# Mutating an antibody Fv against a Chloroflexota ferredoxin subunit

A single tyrosine was the only aromatic residue in the binding site, a surface otherwise built largely from short strands and acidic loops. The target was the ferredoxin subunit of a non-heme iron oxygenase from Chloroflexota, possibly one domain of it, and the binder was an antibody Fv. All structures and binding changes described here were computed, and none was measured.

Target sequence: MSDFRTIATTEQLPPGERIVVTVDENYIAVFNVGGTIYAIEDACTHDDGPLAEGMLIEDADNPKIECDRHGATFELKTGKPTFPAVVPIKRYPVRIEGNTIQIDVQSPY

Starting Fv: VH: QVQLQESGPGLVKPSETLSLTCTVSGYSITSGYDWNWIRQPFGKGLEWMGYISYKGYTYFNPSLKNRVTISRDTSKNQFSLKLSSVTAADTAVYYCARNTDLKLLAYWGQGTTVTVSS VL: DIQMTQSPSSLSASVGDRVTITCRASQDIFDSLNWYQQKPGKAPKLLIYYADNLESGVPSRFSGSGSGTDYTFTISSLQPEDIATYFCQQQLLRPPTFGGGTKLEIK

Structure prediction before any mutation:
Amino acid sequence: MSDFRTIATTEQLPPGERIVVTVDENYIAVFNVGGTIYAIEDACTHDDGPLAEGMLIEDADNPKIECDRHGATFELKTGKPTFPAVVPIKRYPVRIEGNTIQIDVQSPY
Amino acid sequence: QVQLQESGPGLVKPSETLSLTCTVSGYSITSGYDWNWIRQPFGKGLEWMGYISYKGYTYFNPSLKNRVTISRDTSKNQFSLKLSSVTAADTAVYYCARNTDLKLLAYWGQGTTVTVSS
Amino acid sequence: DIQMTQSPSSLSASVGDRVTITCRASQDIFDSLNWYQQKPGKAPKLLIYYADNLESGVPSRFSGSGSGTDYTFTISSLQPEDIATYFCQQQLLRPPTFGGGTKLEIK
């Protein structure tokens, strides 16, 4: 069951920027990397640290976010971690409709 | 029934560090939720200062420019605020608060007044 | 950060009057707007969440409405115990931010 919610406009999240939104019970980090929008849970799977506070590694083919606590990284496309994290991060489906950015908080993958 | 109570000095000299403690009863600060500090200058609006999560991770309002530290003592079920390099602009009522599952700031302490003066 | 502009800053009304307070966000907040009541010397009390949902135990004379950037708080028939300062707060973007408040007095 999908439930796409508008959380921002594209003007509100220009390339290279990030925001953290609250939707229902979730803190969700949202990144614009070269025009592509990624939405992930804002918690490192190793230590629950907020991933939005970490360093964005802006490789257009394989963007990653580095947790600032212990240096685990997560691929934004796949959620794949590096040590010390072993569990992939939760991601949310993203849809752009007109100039709105929407995420489906009910269908994490 | 969760209850929160702020404690600490009511008077702090300029340039010093403001330090407050929130004592929590009726719920363990390690069991869930975010544990927040909010302040209110007299006759002004509320300003969210930051929180420490039940897992111990912190987030601070960028407007406070790294002057804020939030920590906890889980053995005493307490969390604490430090605000460095205070000025008269930091004179306010300080509240601790817990959110809900929907992240609503619904459980507040009674507030404690801190005056920054020579 | 999302700035919240609240008006009026103060308001005088008689018992039984309909009272309306407005809050405008600097950007669309998609109904992620809460209202608080703060009586003198007390902590804020949550009244309304997500624009129009009444918190449990809050009298039905209180209501909220609005969308996008513009939100309204209404007391349908003012009672003496409603003397307070009222604040809006957006909850969409972290950090959460509050309006400057509306001080409500009885004539």

Residues were numbered sequentially along each chain. Each step mutated the best design so far, called the working design, and was compared with it.

## Step 1: light-chain p.Arg94Thr

Light-chain Arg94, in CDR-L3, lay against target Val20, shared a backbone hydrogen bond with it, and formed a salt bridge with target Asp42. With threonine in its place, the design ranked far lower and was dropped. No reliable binding mode emerged. Threonine is short and uncharged, so losing the reach to Asp42 was a plausible cause.

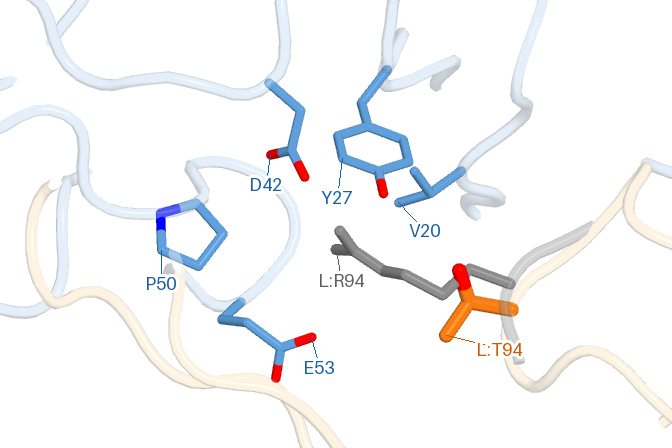
Light-chain p.Arg94Thr overlaid on the earlier pose near target Val20 and Asp42, with the old side chain gray, the new one orange and target residues blue. In every panel, a dashed line is a polar contact in that particular model; a bond that most other predictions lack is treated as absent in the text.

## Step 2: light-chain p.Leu92Arg

Light-chain Leu92, also in CDR-L3, was hydrogen-bonded to target Thr22, backbone to backbone. The modelled interaction became much weaker with arginine, and leucine stayed. The variant could not be placed with confidence. Arginine has the same backbone groups, so its long, charged side chain was presumably a poor fit beside this largely nonpolar strand.

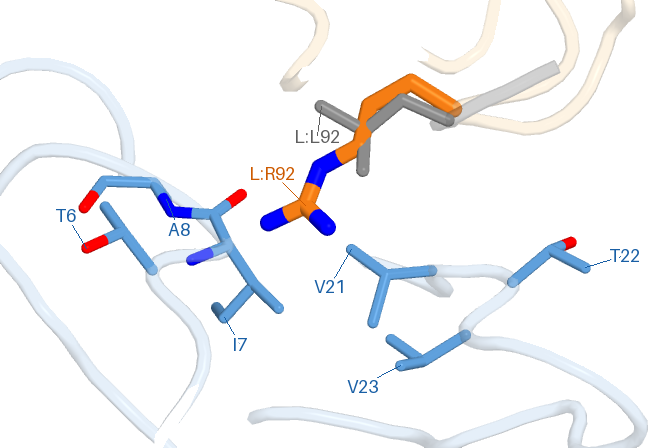
Light-chain p.Leu92Arg overlaid on the earlier pose near target Val21, Thr22 and Val23.

## Step 3: light-chain p.Phe30Tyr/p.Gln91Tyr/p.Leu93Pro

Light-chain Phe30, in CDR-L1, covered target Thr6, Ile7 and Ala8. In CDR-L3, Gln91 grazed target Thr22 and Leu93 rested on target Ile19. The triple mutant ranked far lower and was discarded. Its position on the target was uncertain. Proline may have distorted the loop between two backbone-bonded residues, but either added tyrosine could also have been responsible.

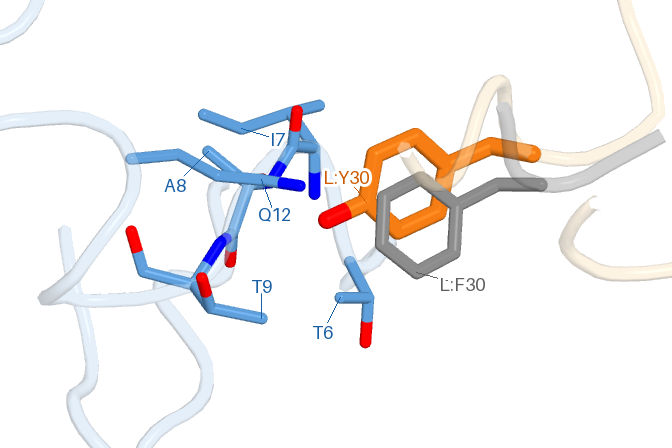
Light-chain p.Phe30Tyr overlaid on the earlier pose near target Thr6, Ile7 and Ala8.

## Step 4: heavy-chain p.Tyr51Leu

Heavy-chain Tyr51, in CDR-H2, sat against the site's aromatic residue, target Tyr27. Leucine weakened the modelled interaction and was not adopted. No dependable pose was obtained. Leucine is hydrophobic but lacks a flat ring, which suggested that shape mattered in this contact.

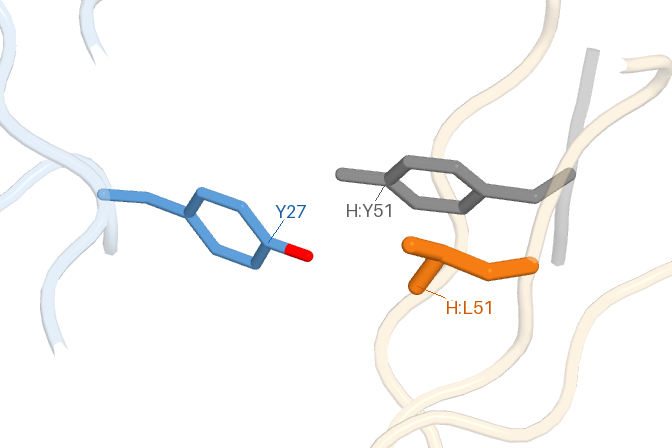
Heavy-chain p.Tyr51Leu beside target Tyr27.

## Step 5: heavy-chain p.Tyr57Gly

Heavy-chain Tyr57, in CDR-H2, leaned on target Gly49, Pro50 and Arg69. The glycine variant ranked higher and became the working design.

Gly57 only brushed target Asp47, Asp48 and Arg69. Meanwhile, heavy-chain Ser53 gained a hydrogen bond to target Asp48, and heavy-chain Lys55 lost its salt bridge to that residue. Removing the ring may have let the loop settle more comfortably, although the contacts alone did not explain the gain.

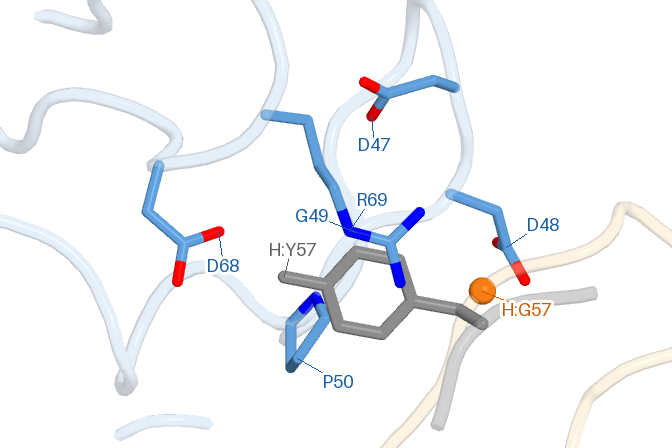
Heavy-chain p.Tyr57Gly near target Asp48, Gly49, Pro50 and Arg69.

## Step 6: heavy-chain p.Ser53Asn

Heavy-chain Ser53 now supplied that hydrogen bond to target Asp48. Asparagine left the ranking essentially unchanged, and serine was retained. Asn53 made no persistent target contact, so the bond apparently contributed little.

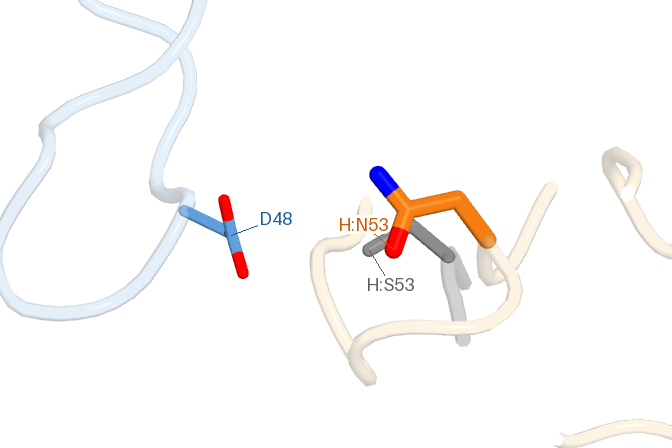
Heavy-chain p.Ser53Asn near target Asp48.

## Step 7: heavy-chain p.Leu102Asn

Heavy-chain Leu102, in CDR-H3, rested against target Asp24. The modelled interaction was about as strong with asparagine, and the working design stood. Asn102 made only glancing contact with target Asp24 and Glu25. A hydrophobic side chain probably offered little to this acidic loop, and a neutral amide no more.

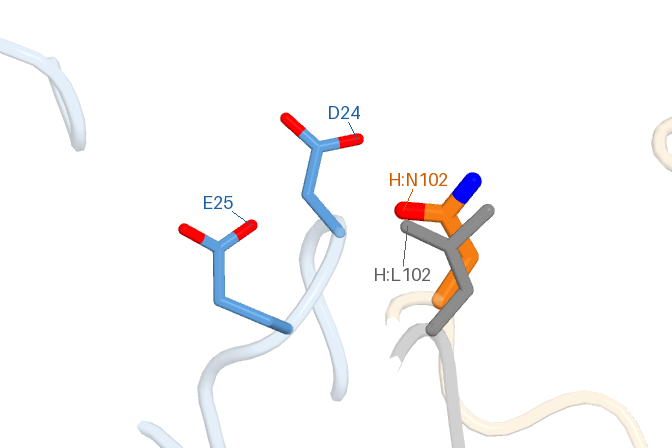
Heavy-chain p.Leu102Asn near target Asp24 and Glu25.

## Step 8: light-chain p.Gln27Ser

Light-chain Gln27, in CDR-L1, lay against the helical target residue Gln12. The serine variant ranked about level and was not carried forward. Both Ser27 and the backbone of light-chain Asp28 formed hydrogen bonds with target Gln12. Such bonds may merely replace those made with water, which would account for the lack of benefit.

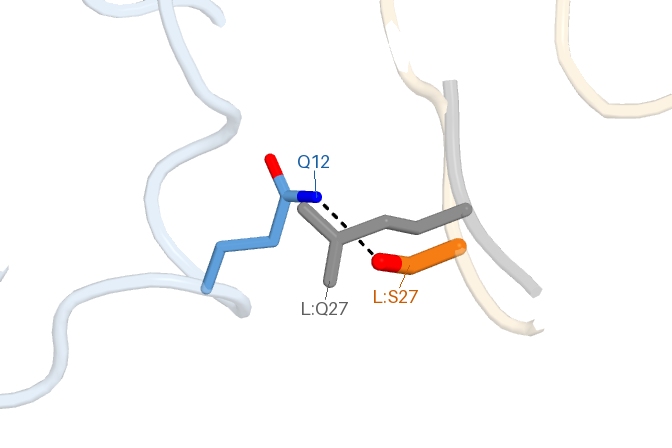
Light-chain p.Gln27Ser beside target Gln12.

## Step 9: heavy-chain p.Tyr59Arg

Heavy-chain Tyr59, in CDR-H2, was in contact with target Glu53. Arginine made the modelled interaction much stronger and entered the working design.

Arg59 formed a salt bridge with target Asp42, hydrogen-bonded to the backbones of target Asp42 and Asp48, and lay along target Pro50. Heavy-chain Asn99 also gained a hydrogen bond to target Tyr27. The guanidinium group is positive and donates hydrogen bonds in several directions, which likely suited this cluster of carboxylate and backbone oxygens.

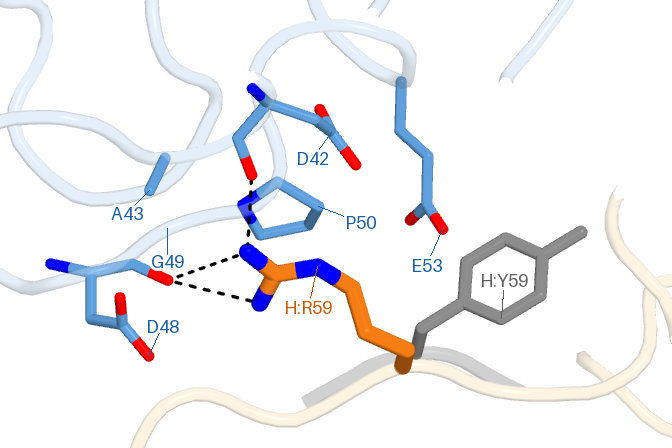
Heavy-chain p.Tyr59Arg among target Asp42, Asp48, Pro50 and Glu53.

## Step 10: heavy-chain p.Leu102Val/p.Lys103Tyr and light-chain p.Leu92Tyr

Heavy-chain Leu102 touched target Asp24, while its neighbour Lys103 lay across target Thr22, Glu25 and Tyr27. Light-chain Leu92 contacted target Val21 and kept its backbone bond to Thr22. This combination ranked far lower and was set aside.

No trustworthy complex was predicted. Position 102 had already tolerated asparagine, so suspicion fell more on the tyrosines, which added bulk and, at 103, removed a positive charge near target Glu25. Neither was tested alone.

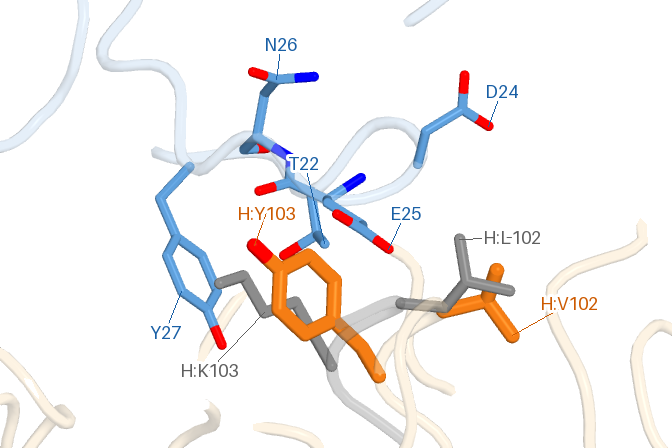
Heavy-chain p.Leu102Val/p.Lys103Tyr near target Thr22, Asp24, Glu25 and Tyr27.

## Step 11: heavy-chain p.Leu102Lys and light-chain p.Asp28Pro/p.Leu93Tyr

Heavy-chain Leu102 still rested on target Asp24. Light-chain Asp28 skimmed target Gln12, and light-chain Leu93 met target Ile19. The modelled interaction grew stronger, and all three mutations joined the working design.

Heavy-chain Lys102 formed a salt bridge with target Glu25. Light-chain Tyr93 spanned target Ile19 and Val21 and hydrogen-bonded to target Gln12 and the backbone of Ile7. Light-chain Pro28 remained marginal, while the adjacent Gln27 gained a hydrogen bond to target Gln12. Charge pairing and a ring with a polar tip were both plausible contributors, but their effects could not be separated from each other or from the proline's.

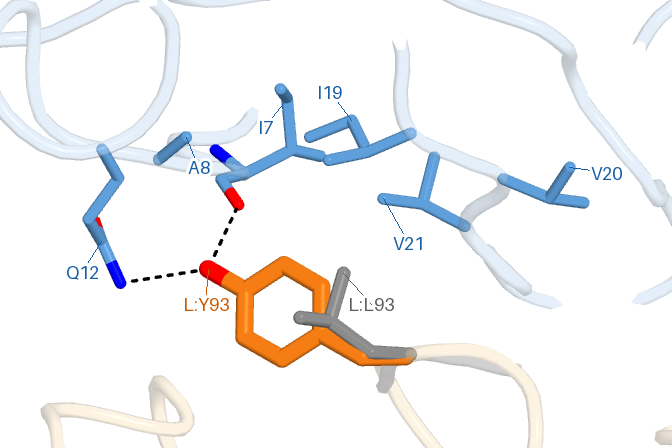
Light-chain p.Leu93Tyr among target Ile7, Gln12, Ile19 and Val21.

## Step 12: heavy-chain p.Tyr51Trp and light-chain p.Phe30Gln/p.Tyr93Asn

Heavy-chain Tyr51 adjoined target Tyr27, and light-chain Phe30 covered target Thr6 to Ala8. Light-chain Tyr93 linked target Ile7, Gln12, Ile19 and Val21. The variant ranked far lower, leaving the working design as it was.

The Fv adopted a different pose, with heavy-chain Trp51 against target Pro50 and neither light-chain Gln30 nor Asn93 holding a lasting contact. Replacing both light-chain rings with smaller polar groups may have released the strands, though the bulkier tryptophan could also have forced the shift.

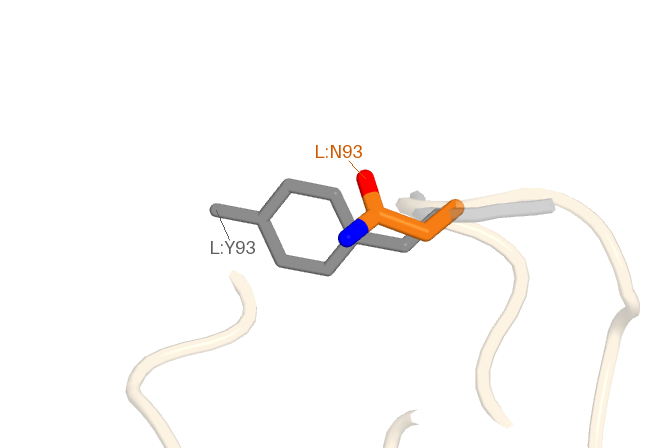
Light-chain p.Tyr93Asn with the old binder overlaid on the new pose and no target residue close enough to be drawn.

## Step 13: heavy-chain p.Ser53Gly

Heavy-chain Ser53 was still hydrogen-bonded to target Asp48. Glycine made no appreciable difference to the ranking and was not kept. Gly53 had no stable target contact, and the bond between light-chain Gln27 and target Gln12 also disappeared. As with asparagine, the serine hydroxyl appeared dispensable.

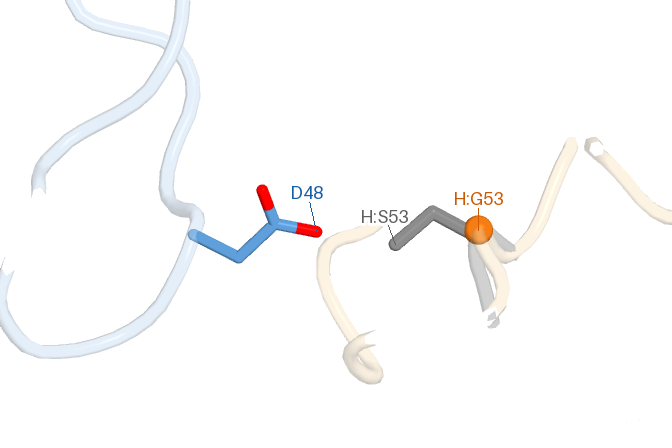
Heavy-chain p.Ser53Gly near target Asp48.

## Step 14: heavy-chain p.Tyr51Phe/p.Ser53Lys/p.Lys55Leu

In CDR-H2, heavy-chain Tyr51 contacted target Tyr27, Ser53 hydrogen-bonded to target Asp48, and Lys55 lay against the same aspartate. The modelled interaction held roughly steady, so the working design was unchanged.

Heavy-chain Phe51 preserved the Tyr27 contact, suggesting that the ring mattered more than its hydroxyl. Lys53 formed a salt bridge with target Asp48, which Leu55 also touched. The positive charge had in effect moved along the loop, although offsetting effects could not be excluded.

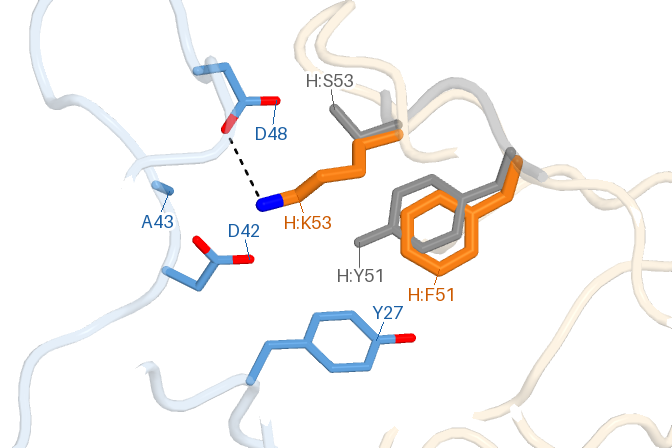
Heavy-chain p.Tyr51Phe/p.Ser53Lys near target Tyr27 and Asp48.

## Step 15: light-chain p.Arg94Lys

Light-chain Arg94 retained its contacts with target Val20 and its salt bridge to target Asp42. With lysine, the design ranked lower, and arginine remained.

Lys94 kept the Val20 contacts, backbone bond included, but paired with target Glu53 instead of Asp42. Light-chain Tyr93 also lost its hydrogen bond to target Gln12. Together with the larger loss for threonine, this implied that charge helped but that arginine's reach and geometry were needed to engage Asp42.

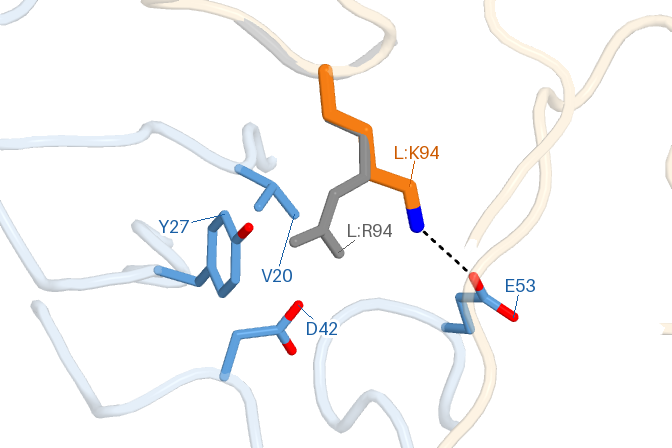
Light-chain p.Arg94Lys near target Val20, Asp42 and Glu53.

## Step 16: heavy-chain p.Arg59Gly

Heavy-chain Arg59 engaged target Asp42, Pro50 and the backbone of Asp48. Glycine weakened the modelled interaction sharply and was rejected.

Gly59 had no sustained target contact, and heavy-chain Asn99 lost its bond to target Tyr27. A new salt bridge between heavy-chain Lys102 and target Asp24 did not compensate. The earlier gain at position 59 therefore seemed to come from arginine's own contacts rather than from removing tyrosine.

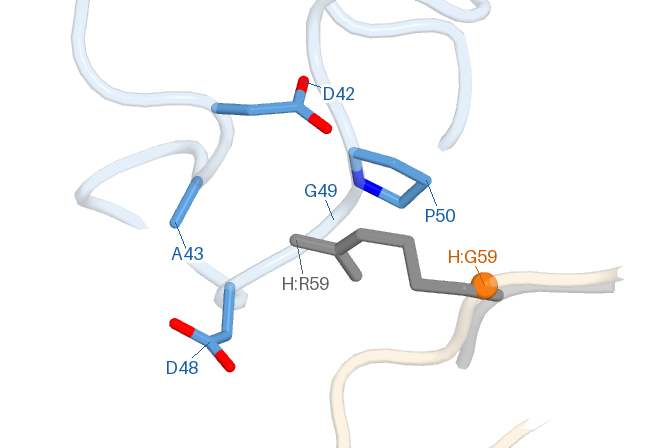
Heavy-chain p.Arg59Gly near target Asp42, Asp48 and Pro50.

## The resulting design

The best design was that of step 11, carrying heavy-chain p.Tyr57Gly/p.Tyr59Arg/p.Leu102Lys and light-chain p.Asp28Pro/p.Leu93Tyr. It ranked far higher than the starting Fv, and its interface was predicted with confidence.

Final Fv: VH: QVQLQESGPGLVKPSETLSLTCTVSGYSITSGYDWNWIRQPFGKGLEWMGYISYKGGTRFNPSLKNRVTISRDTSKNQFSLKLSSVTAADTAVYYCARNTDKKLLAYWGQGTTVTVSS VL: DIQMTQSPSSLSASVGDRVTITCRASQPIFDSLNWYQQKPGKAPKLLIYYADNLESGVPSRFSGSGSGTDYTFTISSLQPEDIATYFCQQQLYRPPTFGGGTKLEIK

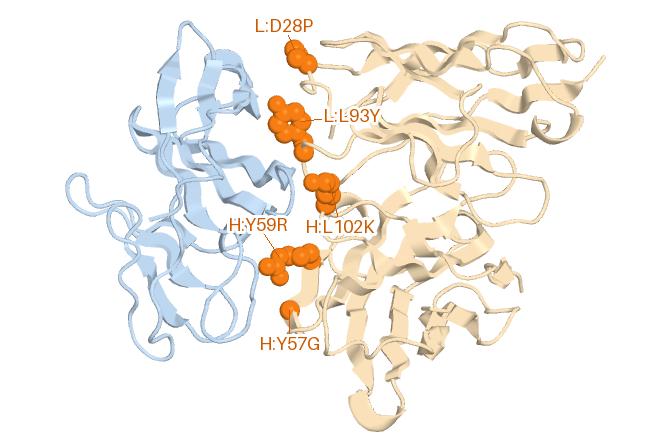
The final complex, with the target pale blue, the binder pale orange and side chains that differ from the start shown as orange spheres.

## What the target wanted from a binder

The predictions most clearly favored arginine at heavy-chain 59 and light-chain 94, both paired with target Asp42. Even lysine fell short at 94. Beside target Tyr27, they favored a tyrosine or phenylalanine ring at heavy-chain 51, with heavy-chain Asp34 and Asn99 providing hydrogen bonds.

Along the target's strands, the favored arrangement preserved backbone bonds from light-chain 92 and 94 to target Thr22 and Val20, with leucine at 92. It also placed rings at light-chain 30 and 93 and lysines at heavy-chain 102 and 103 near target Glu25, although the evidence for these came from combined mutations.

Glycine was preferred to tyrosine at heavy-chain 57, while heavy-chain 53 and light-chain 27 were tolerant. The predictions argued against replacing either arginine, putting leucine at heavy-chain 51 or putting arginine at light-chain 92. Less certainly, they disfavored tyrosine at light-chain 92 or heavy-chain 103, and proline or asparagine at light-chain 93.